Designing a minibinder against an Hpt domain-containing protein

Target sequence, from the Hpt domain-containing protein of a Flavobacteriales bacterium: MNTPSIDLSYLERLYKGDRARVHAWVNIYLEELPILLERMDTCIQQDDAAGLVQVLHDLRPQAHYLGAREMHDILERMGSEARSRGASACTSRALELRAVCQAVERSLRTSFRPA

Starting binder sequence, 79 residues: DRRRRRRRRRIRREIEDLQFHYDFLKQAFRRLVARLSSSSTSEETRRKIRKQIEAIREEMREVEMELRSLRRELLEEEN

Backbone model:
């Protein structure tokens, strides 16, 4: 419901304020995200806990780059659930993660409109 | 002196951040190449993936060049 907070200070430090390079990273994130979320859904459907944990590990850097604390917390919780109760138990958390990622996407598109 | 030690620490952190970033880009590149090899991927999606791969390759080259420059700078500061 609420837009999750993001903090671009890490990316700005990484690129020393070079807006074009920050924008290039954002585009990579926006294109990579649907691929990873599709793999997440497949792992859940197949009850593939090891595969799901790997997808979550691949998503974790994105939360770091964006200072997206809610996204990070969901990823950690899903990892724990997948390891203890299996991937198919993560259906509800996956919907929550998808919603947060979409909210982050909207925030990024507003922040990085073409010049 | 103290200024040089602070500068060296900053350069090391920058190197660590860029190495993390390079590893992320490399993993993203590998996933996109694998998806391009899938027979189930539509031609429209393949065109989109090829553009993404090109962008990632260019960013990886820039990061690699910057890493080389920072590593040279760190070596000079340590002497």
């Amino acid at each position: 419901m609420n837009t999750p907070s993001i903090d671009l200070s890490y990316l700005e430090r990484l690129y020393k304020g070079d807006r074009a390079r920050v924008h290039a990273w954002v585009n990579i994130y926006l294109e990579e995200l649907p691929i990873l979320l599709e793999r997440m859904d497949t792992c859940i459907q197949q009850d593939d806990a090891a595969g799901l944990v790997q997808v979550l590990h691949d998503l974790r850097p994105q939360a770091h780059y964006l200072g997206a604390r809610e996204m990070h917390d969901i990823l950690e919780r899903m990892g724990s659930e997948a390891r203890s109760r299996g991937a198919s138990a993560c259906t509800s958390r996956a919907l929550e993660l998808r919603a947060v990622c979409q909210a982050v996407e909207r925030s990024l598109r507003t922040s990085f409109r073409p010049a | 002196d103290r200024r040089r030690r602070r500068r060296r620490r900053r350069i090391r952190r920058e190197i660590e951040d860029l190495q993390f970033h390079y590893d992320f880009l490399k993993q993203a590149f590998r996933r996109l190449v694998a998806r391009l090899s899938s027979s189930s991927t539509s031609e429209e999606t393949r065109r989109k993936i090829r553009k993404q791969i090109e962008a990632i390759r260019e960013e990886m080259r820039e990061v690699e060049m910057e890493l080389r420059s920072l590593r040279r700078e760190l070596l000079e500061e340590e002497n």

The target site is mostly helical. It offers nonpolar and aromatic side chains, including Tyr10, Leu14, Tyr15, Trp25, Ile28 and Tyr65, alongside charged ones such as Arg21, Glu31, Glu32, Asp58 and, in a loop, Lys16. All structures and binding outcomes here are computed predictions, not measurements. Each variant makes its replacements in the binder, starting from the best design so far, and is compared with that design.

1. The starting binder has no reliably modelled position on the target, so the contacts of its Leu25 and Glu59 are unknown. Is the variant with p.Leu25Trp and p.Glu59Gly worth synthesizing for tighter binding? Prediction: probably not; binding looks about the same. Its placement is also uncertain, and the starting design stays.

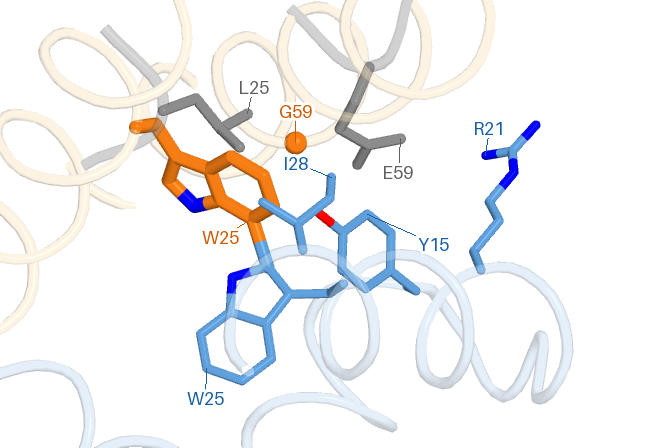
Replacements p.Leu25Trp and p.Glu59Gly, with old side chains gray, new ones orange, and target Tyr15, Arg21, Trp25 and Ile28 blue. Each close-up shows one of several predicted models, with close polar atoms joined by dashes; only those that persist from model to model count as bonds in the text.

2. Arg35, in the binder's first helix, has no known partner. If p.Arg35Lys were made, would binding suffer? Prediction: yes, it would. The positive charge is preserved, and there is no dependable structure to explain the decline. Arginine stays.

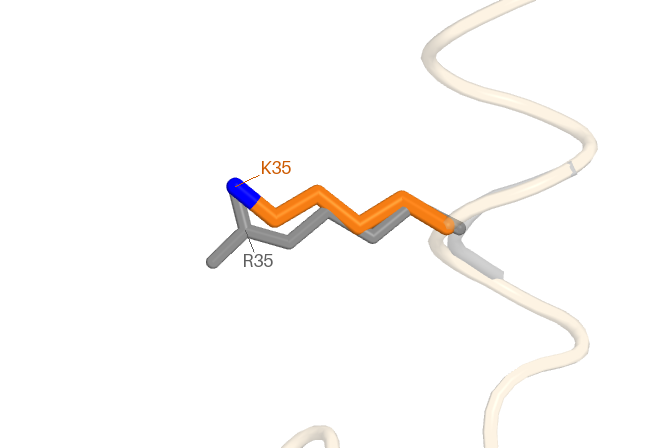
Replacement p.Arg35Lys, with the old binder laid onto the new pose and no target residue near enough to draw.

3. Binder Ala28 lies in the first helix, and Gln52 and Glu62 in the second, all without assignable contacts. Is the combination of p.Ala28Ser, p.Gln52Lys and p.Glu62Asp enhancing, neutral or detrimental for affinity? Prediction: detrimental. The binder's position remains unsettled, and no single replacement can be blamed. All are dropped.

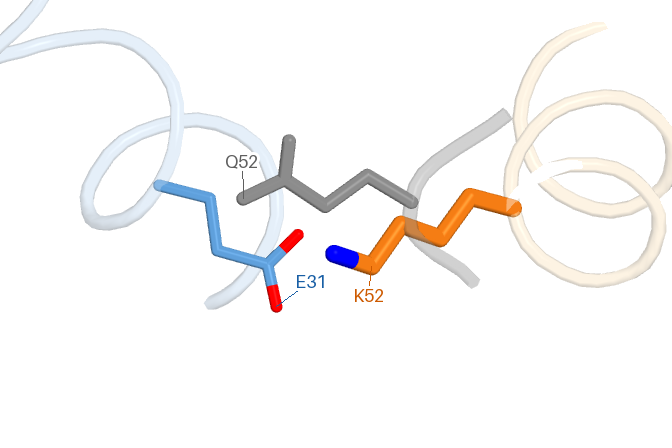
Replacement p.Gln52Lys with target Glu31.

4. His21, in the binder's first helix, likewise has no established contacts. Is p.His21Trp deleterious to binding? Prediction: yes, deleterious. Tryptophan may be too bulky here, though that is a guess without a trustworthy pose. It is not kept.

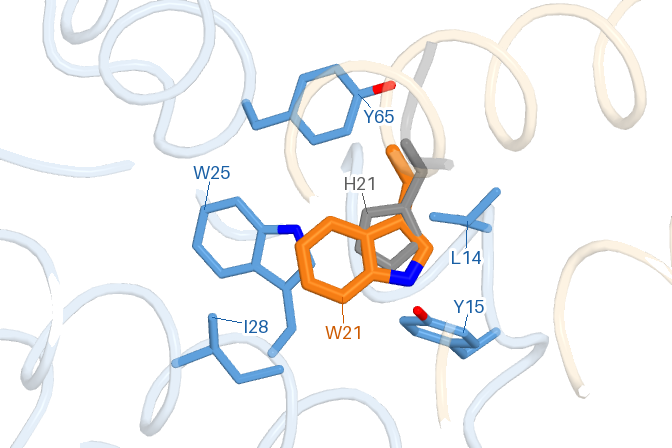
Replacement p.His21Trp with target Leu14, Tyr15, Trp25, Ile28 and Tyr65.

5. The replacements p.His21Leu and p.Gln27Lys alter first-helix residues whose partners are unknown. Is this variant worth making for tighter binding? Prediction: yes, likely worth it. The binder now takes a defined position. Its Leu21 packs against target Leu14, Tyr15 and Tyr65, with a backbone hydrogen bond to Tyr65, while its Lys27 forms a salt bridge with target Asp58. Nonpolar packing, charge pairing or both may account for the gain. This becomes the best design so far.

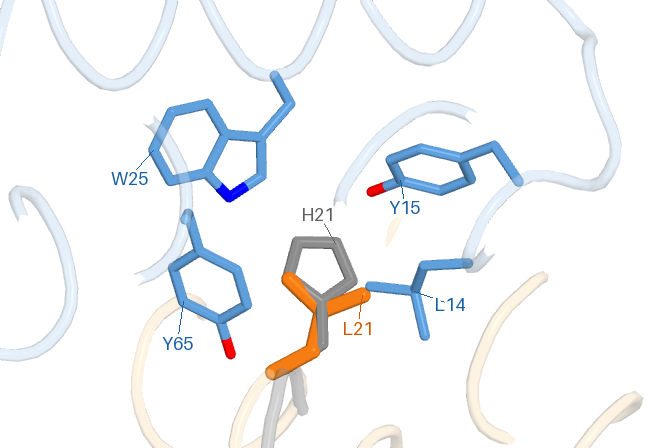
Replacement p.His21Leu with target Leu14, Tyr15, Trp25 and Tyr65.

6. Binder Asp17 hydrogen-bonds to target Tyr10, binder Leu21 lies among target Leu14, Tyr15 and Tyr65, and binder Ala28 touches target Glu32. Would binding suffer with p.Asp17Asn, p.Leu21Phe and p.Ala28Val? Prediction: yes, it would suffer. The binder shifts: Asn17 meets target His64, Phe21 meets target Trp25 and Pro61, and Val28 stays on target Glu32. As in variant 4, a large ring may fit position 21 poorly, but its effect is not isolated here. None is kept.

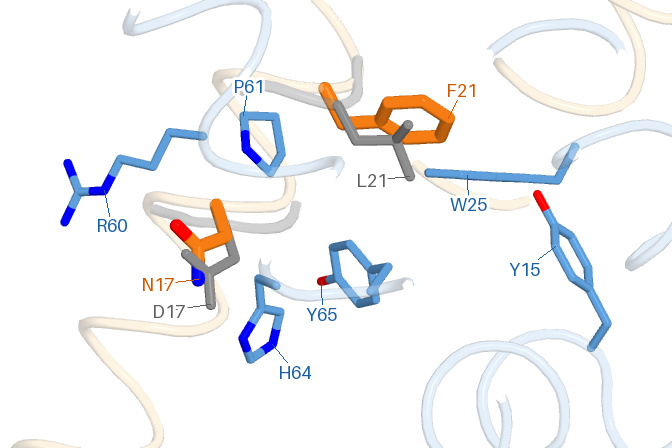
Replacements p.Leu21Phe and p.Asp17Asn, with the old binder laid onto the new pose, and target Trp25, Pro61, His64 and Tyr65.

7. Binder Gln52 rests against target Glu31 and hydrogen-bonds to it. How would you classify the effect of p.Gln52Asn on affinity: enhancing, neutral or detrimental? Prediction: enhancing. Asn52 keeps both interactions, while the binder's first helix loses some packing against target Leu14 and Ile28. The shorter amide may suit the spacing, but the contacts do not clearly explain the gain. Asn52 is carried forward.

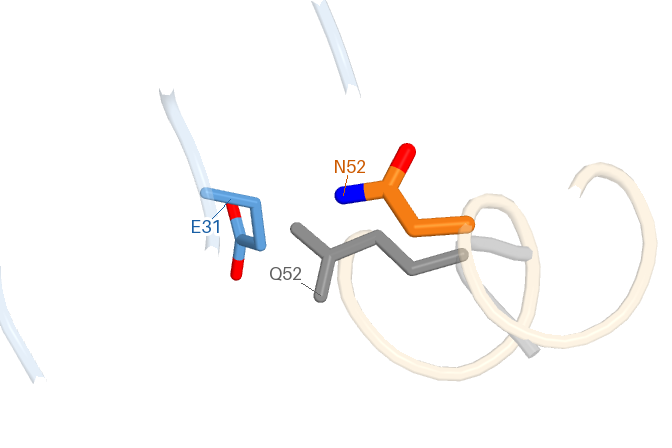
Replacement p.Gln52Asn with target Glu31.

8. Glu59, in the binder's second helix, touches and hydrogen-bonds to target Tyr15 and forms a salt bridge with target Arg21. Is p.Glu59Leu deleterious to binding? Prediction: yes, severely. Leu59 lies against target Tyr15 and Trp25, but both polar interactions vanish and the binder moves. Nonpolar contact apparently cannot replace the carboxylate in this binding arrangement. Losing it in variant 1 may matter little because that binder has no settled position. Glu59 stays.

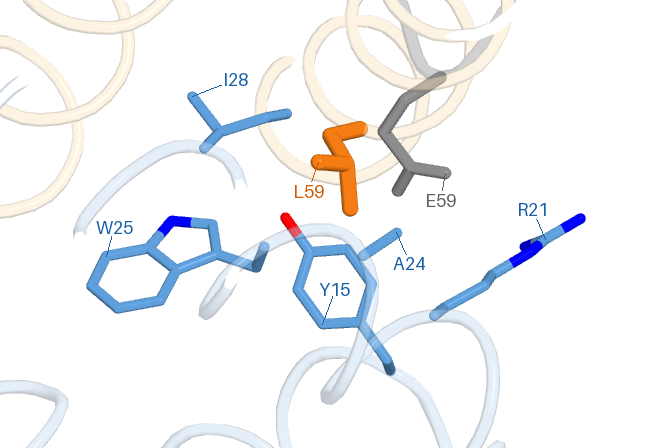
Replacement p.Glu59Leu with target Tyr15, Arg21 and Trp25.

9. In the binder's first helix, Arg13 has no lasting contact and Leu18 grazes target Leu14. Is the variant with p.Arg13Gln and p.Leu18Phe worth synthesizing? Prediction: no, it probably binds worse. Phe18 packs against target Leu14, but binder Asn52 loses its hydrogen bond to target Glu31, and binder Glu66 its salt bridge to target Arg21. These losses may outweigh the added packing. The pair is dropped.

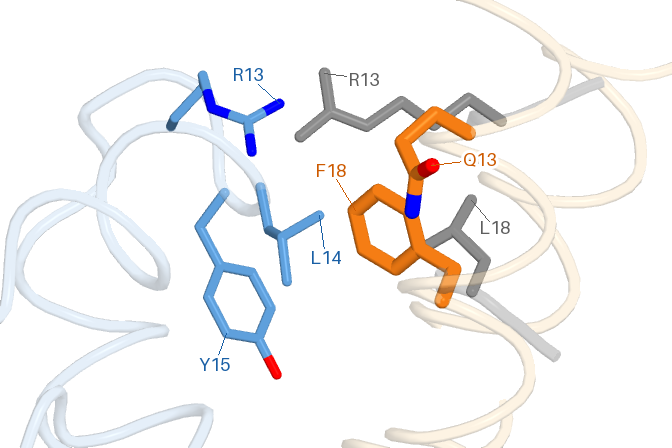
Replacements p.Leu18Phe and p.Arg13Gln with the target's Arg13, Leu14 and Tyr15.

10. Along the binder's second helix, Ile56 contacts target Ile28, Glu62 brushes target Arg21, and Glu66 forms a salt bridge with that arginine. If p.Ile56Val, p.Glu62Asp and p.Glu66Asn were made, would binding suffer? Prediction: yes, it would weaken. Val56 keeps its partner, Asp62 takes over the salt bridge, and Asn66 only skims target Leu14 and Tyr15. The binder shifts and its Leu21 loses contact with target Tyr15, so relocating the charge may disturb packing elsewhere. None is kept.

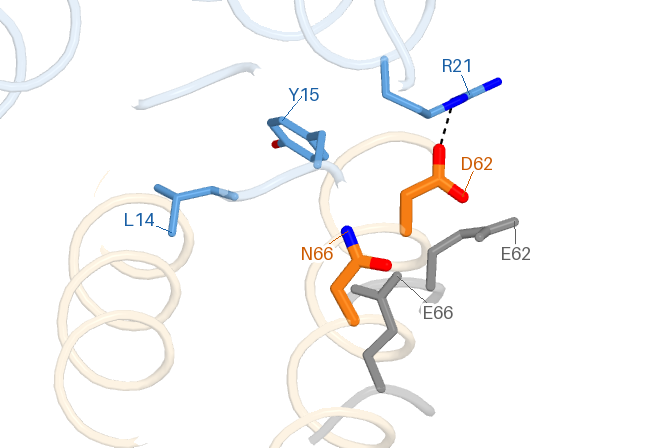
Replacements p.Glu62Asp and p.Glu66Asn with target Leu14, Tyr15 and Arg21.

11. Binder Leu18 and Glu62 lightly touch target Leu14 and Arg21, respectively, and binder Glu66 pairs with that arginine. Are p.Leu18Phe, p.Glu62Leu and p.Glu66Asp together enhancing, neutral or detrimental? Prediction: strongly enhancing. Phe18 packs against target Leu14 and Tyr15, Leu62 lies against target Arg21, and Asp66 preserves the salt bridge. Binder Asp17 also gains a hydrogen bond to target Tyr65. Fuller packing with the charge pair intact is a plausible reason, although variant 9 shows that Phe18 does not guarantee a gain. All three are carried forward.

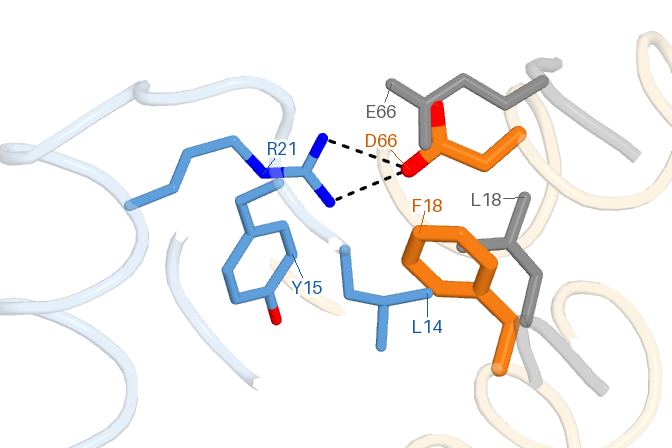
Replacements p.Leu18Phe and p.Glu66Asp with target Leu14, Tyr15 and Arg21.

12. Binder Ile56 touches target Ile28, binder Glu59 engages target Tyr15, Arg21 and Trp25, and binder Leu62 rests on target Arg21. Is the combination of p.Ile56Tyr, p.Glu59Trp and p.Leu62Glu deleterious? Prediction: yes, highly deleterious. The binder can no longer be placed reliably. The large rings may crowd the interface, and variant 8 suggests that removing the carboxylate at position 59 contributes. The variant is dropped.

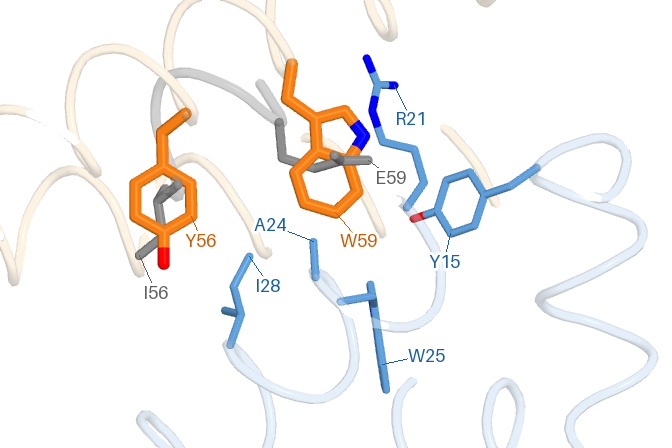
Replacements p.Glu59Trp and p.Ile56Tyr with target Tyr15, Arg21, Trp25 and Ile28.

13. Binder Phe18 covers target Leu14 and Tyr15; binder Phe24 sits among target Trp25, Tyr29, Glu32 and Gln62; and binder Ala28 touches target Glu32. Is a variant with p.Phe18Val, p.Phe24His and p.Ala28Pro worth making? Prediction: no, it probably binds far worse. The binder moves, leaving Val18 without a steady partner, His24 against target Pro61, and Pro28 on target Glu32. Lost aromatic packing and proline's tendency to disrupt helices could both contribute. None is kept.

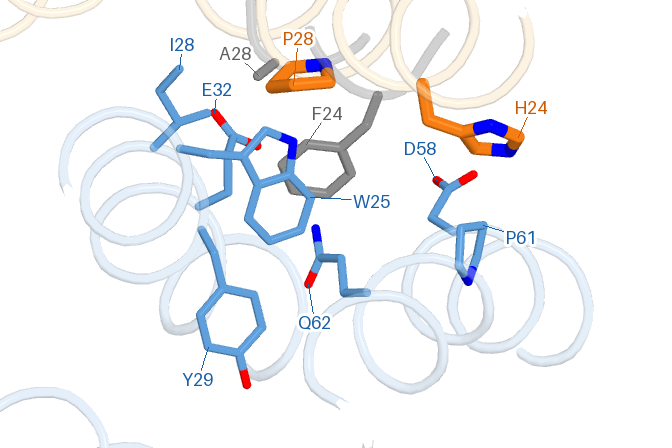
Replacements p.Phe24His and p.Ala28Pro with target Trp25, Tyr29, Glu32, Pro61 and Gln62.

14. Binder Arg13 grazes target Tyr10, binder Glu14 touches target Leu14 and pairs with target Lys16, and binder Phe24 has the partners just described. Would binding suffer with p.Arg13Tyr, p.Glu14Ile and p.Phe24Glu? Prediction: yes, greatly. Tyr13 finds no stable contact, Ile14 only brushes target Leu14, and Glu24 meets target Pro61 instead. Likely costs are the lost salt bridge and the exchange of a well-packed ring for an acid near target Glu32. All are dropped.

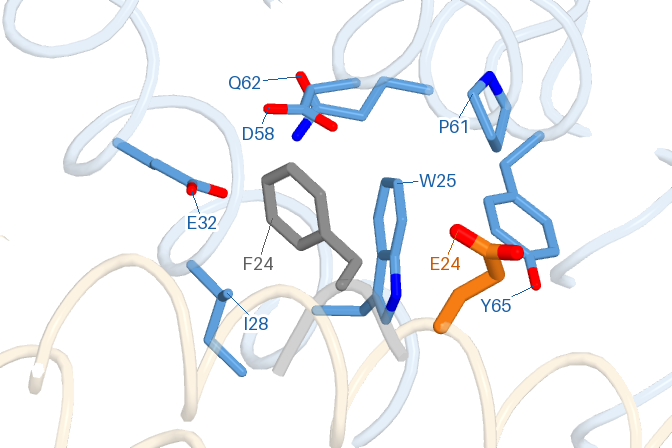
Replacement p.Phe24Glu with target Trp25, Glu32, Asp58, Pro61 and Gln62.

15. Arg12, in the binder's first helix, makes no persistent contact with the target. Is p.Arg12Lys enhancing, neutral or detrimental for affinity? Prediction: neutral. Lys12 also has no steady partner, so a swap that preserves charge probably changes little. Arg12 stays.

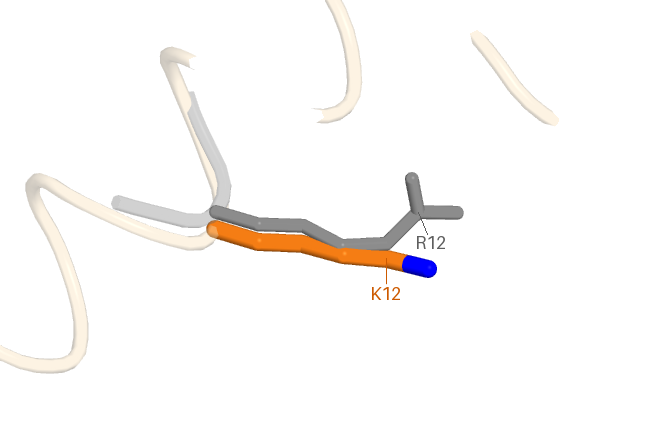
Replacement p.Arg12Lys, with no target residue near enough to draw.

16. Binder Phe29, in the same helix, also lacks a regular target partner. Is p.Phe29Leu deleterious to binding? Prediction: no, it is neutral. Leu29 does not engage the target either, which probably explains the tolerance, although binder Phe24 loses contact with target Tyr29. Phe29 stays.

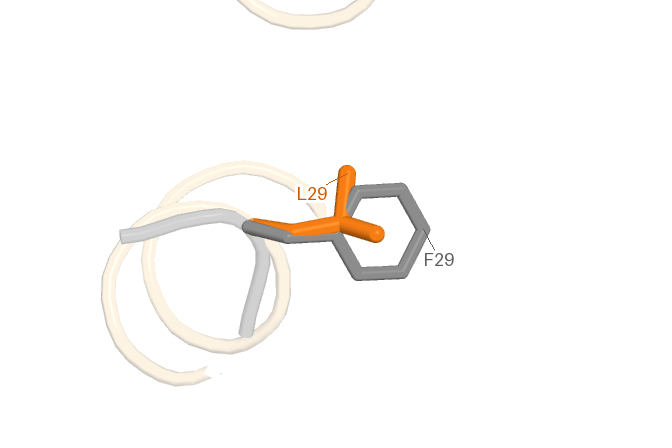
Replacement p.Phe29Leu, with no target residue close enough to show.

17. Binder Arg10 has no steady partner. Binder Asp17 hydrogen-bonds to target Tyr10 and Tyr65, and binder Phe18 lies against target Leu14 and Tyr15. Is the variant with p.Arg10Thr, p.Asp17Leu and p.Phe18Lys worth synthesizing? Prediction: no, it probably binds much worse. Thr10 remains unengaged. Leu17 leaves target Tyr10 for target His64, with a backbone hydrogen bond to target Tyr65, and Lys18 retains only target Leu14. Leucine's side chain cannot accept hydrogen bonds, and lysine brings charge to a nonpolar patch, so either may be responsible. None is kept.

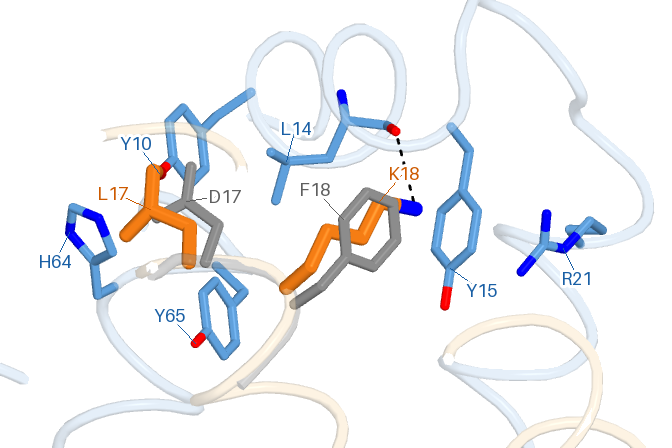
Replacements p.Asp17Leu and p.Phe18Lys with target Tyr10, Leu14, Tyr15, His64 and Tyr65.

The best design overall is variant 11, which carries p.Leu18Phe, p.His21Leu, p.Gln27Lys, p.Gln52Asn, p.Glu62Leu and p.Glu66Asp. Its interface is modelled with confidence, and it is predicted to bind far better than the starting design.

Final binder sequence: DRRRRRRRRRIRREIEDFQFLYDFLKKAFRRLVARLSSSSTSEETRRKIRKNIEAIREEMRLVEMDLRSLRRELLEEEN

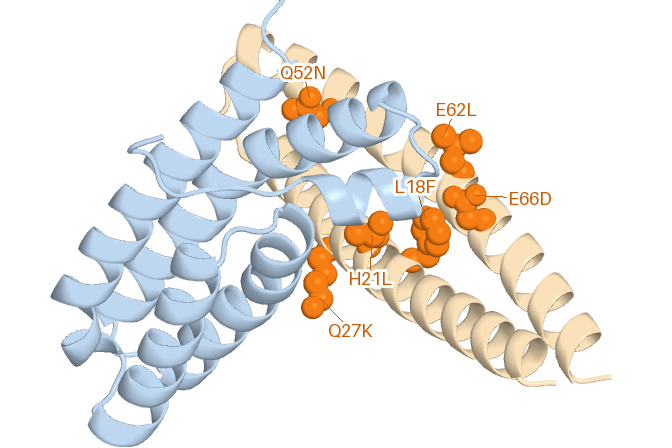
The final complex, with the target pale blue, the binder pale orange, and side chains that differ from the start as orange spheres.

Against this target, the predictions favor a nonpolar center bordered by matched polar groups. On the binder's first helix, Phe18, Leu21 and Phe24, supported by Phe20 and Leu25, cover the target surface around Leu14, Tyr15, Trp25 and Tyr65. Beside them, binder Asp17 hydrogen-bonds to target tyrosines, binder Glu14 pairs with target Lys16, and binder Lys27 and Arg31 pair with target Asp58.

On the second helix, the predictions favor a short amide at position 52 facing target Glu31, and acids at 59 and 66, with leucine at 62, around target Arg21. Asn52 and Glu59 have the most direct support, since single replacements test them; most other preferences are inferred from grouped changes or contacts alone. The predictions argue against large rings at binder positions 21 and 56, smaller or charged residues at 18 and 24, proline at 28, and removal of the acids at 17 and 59.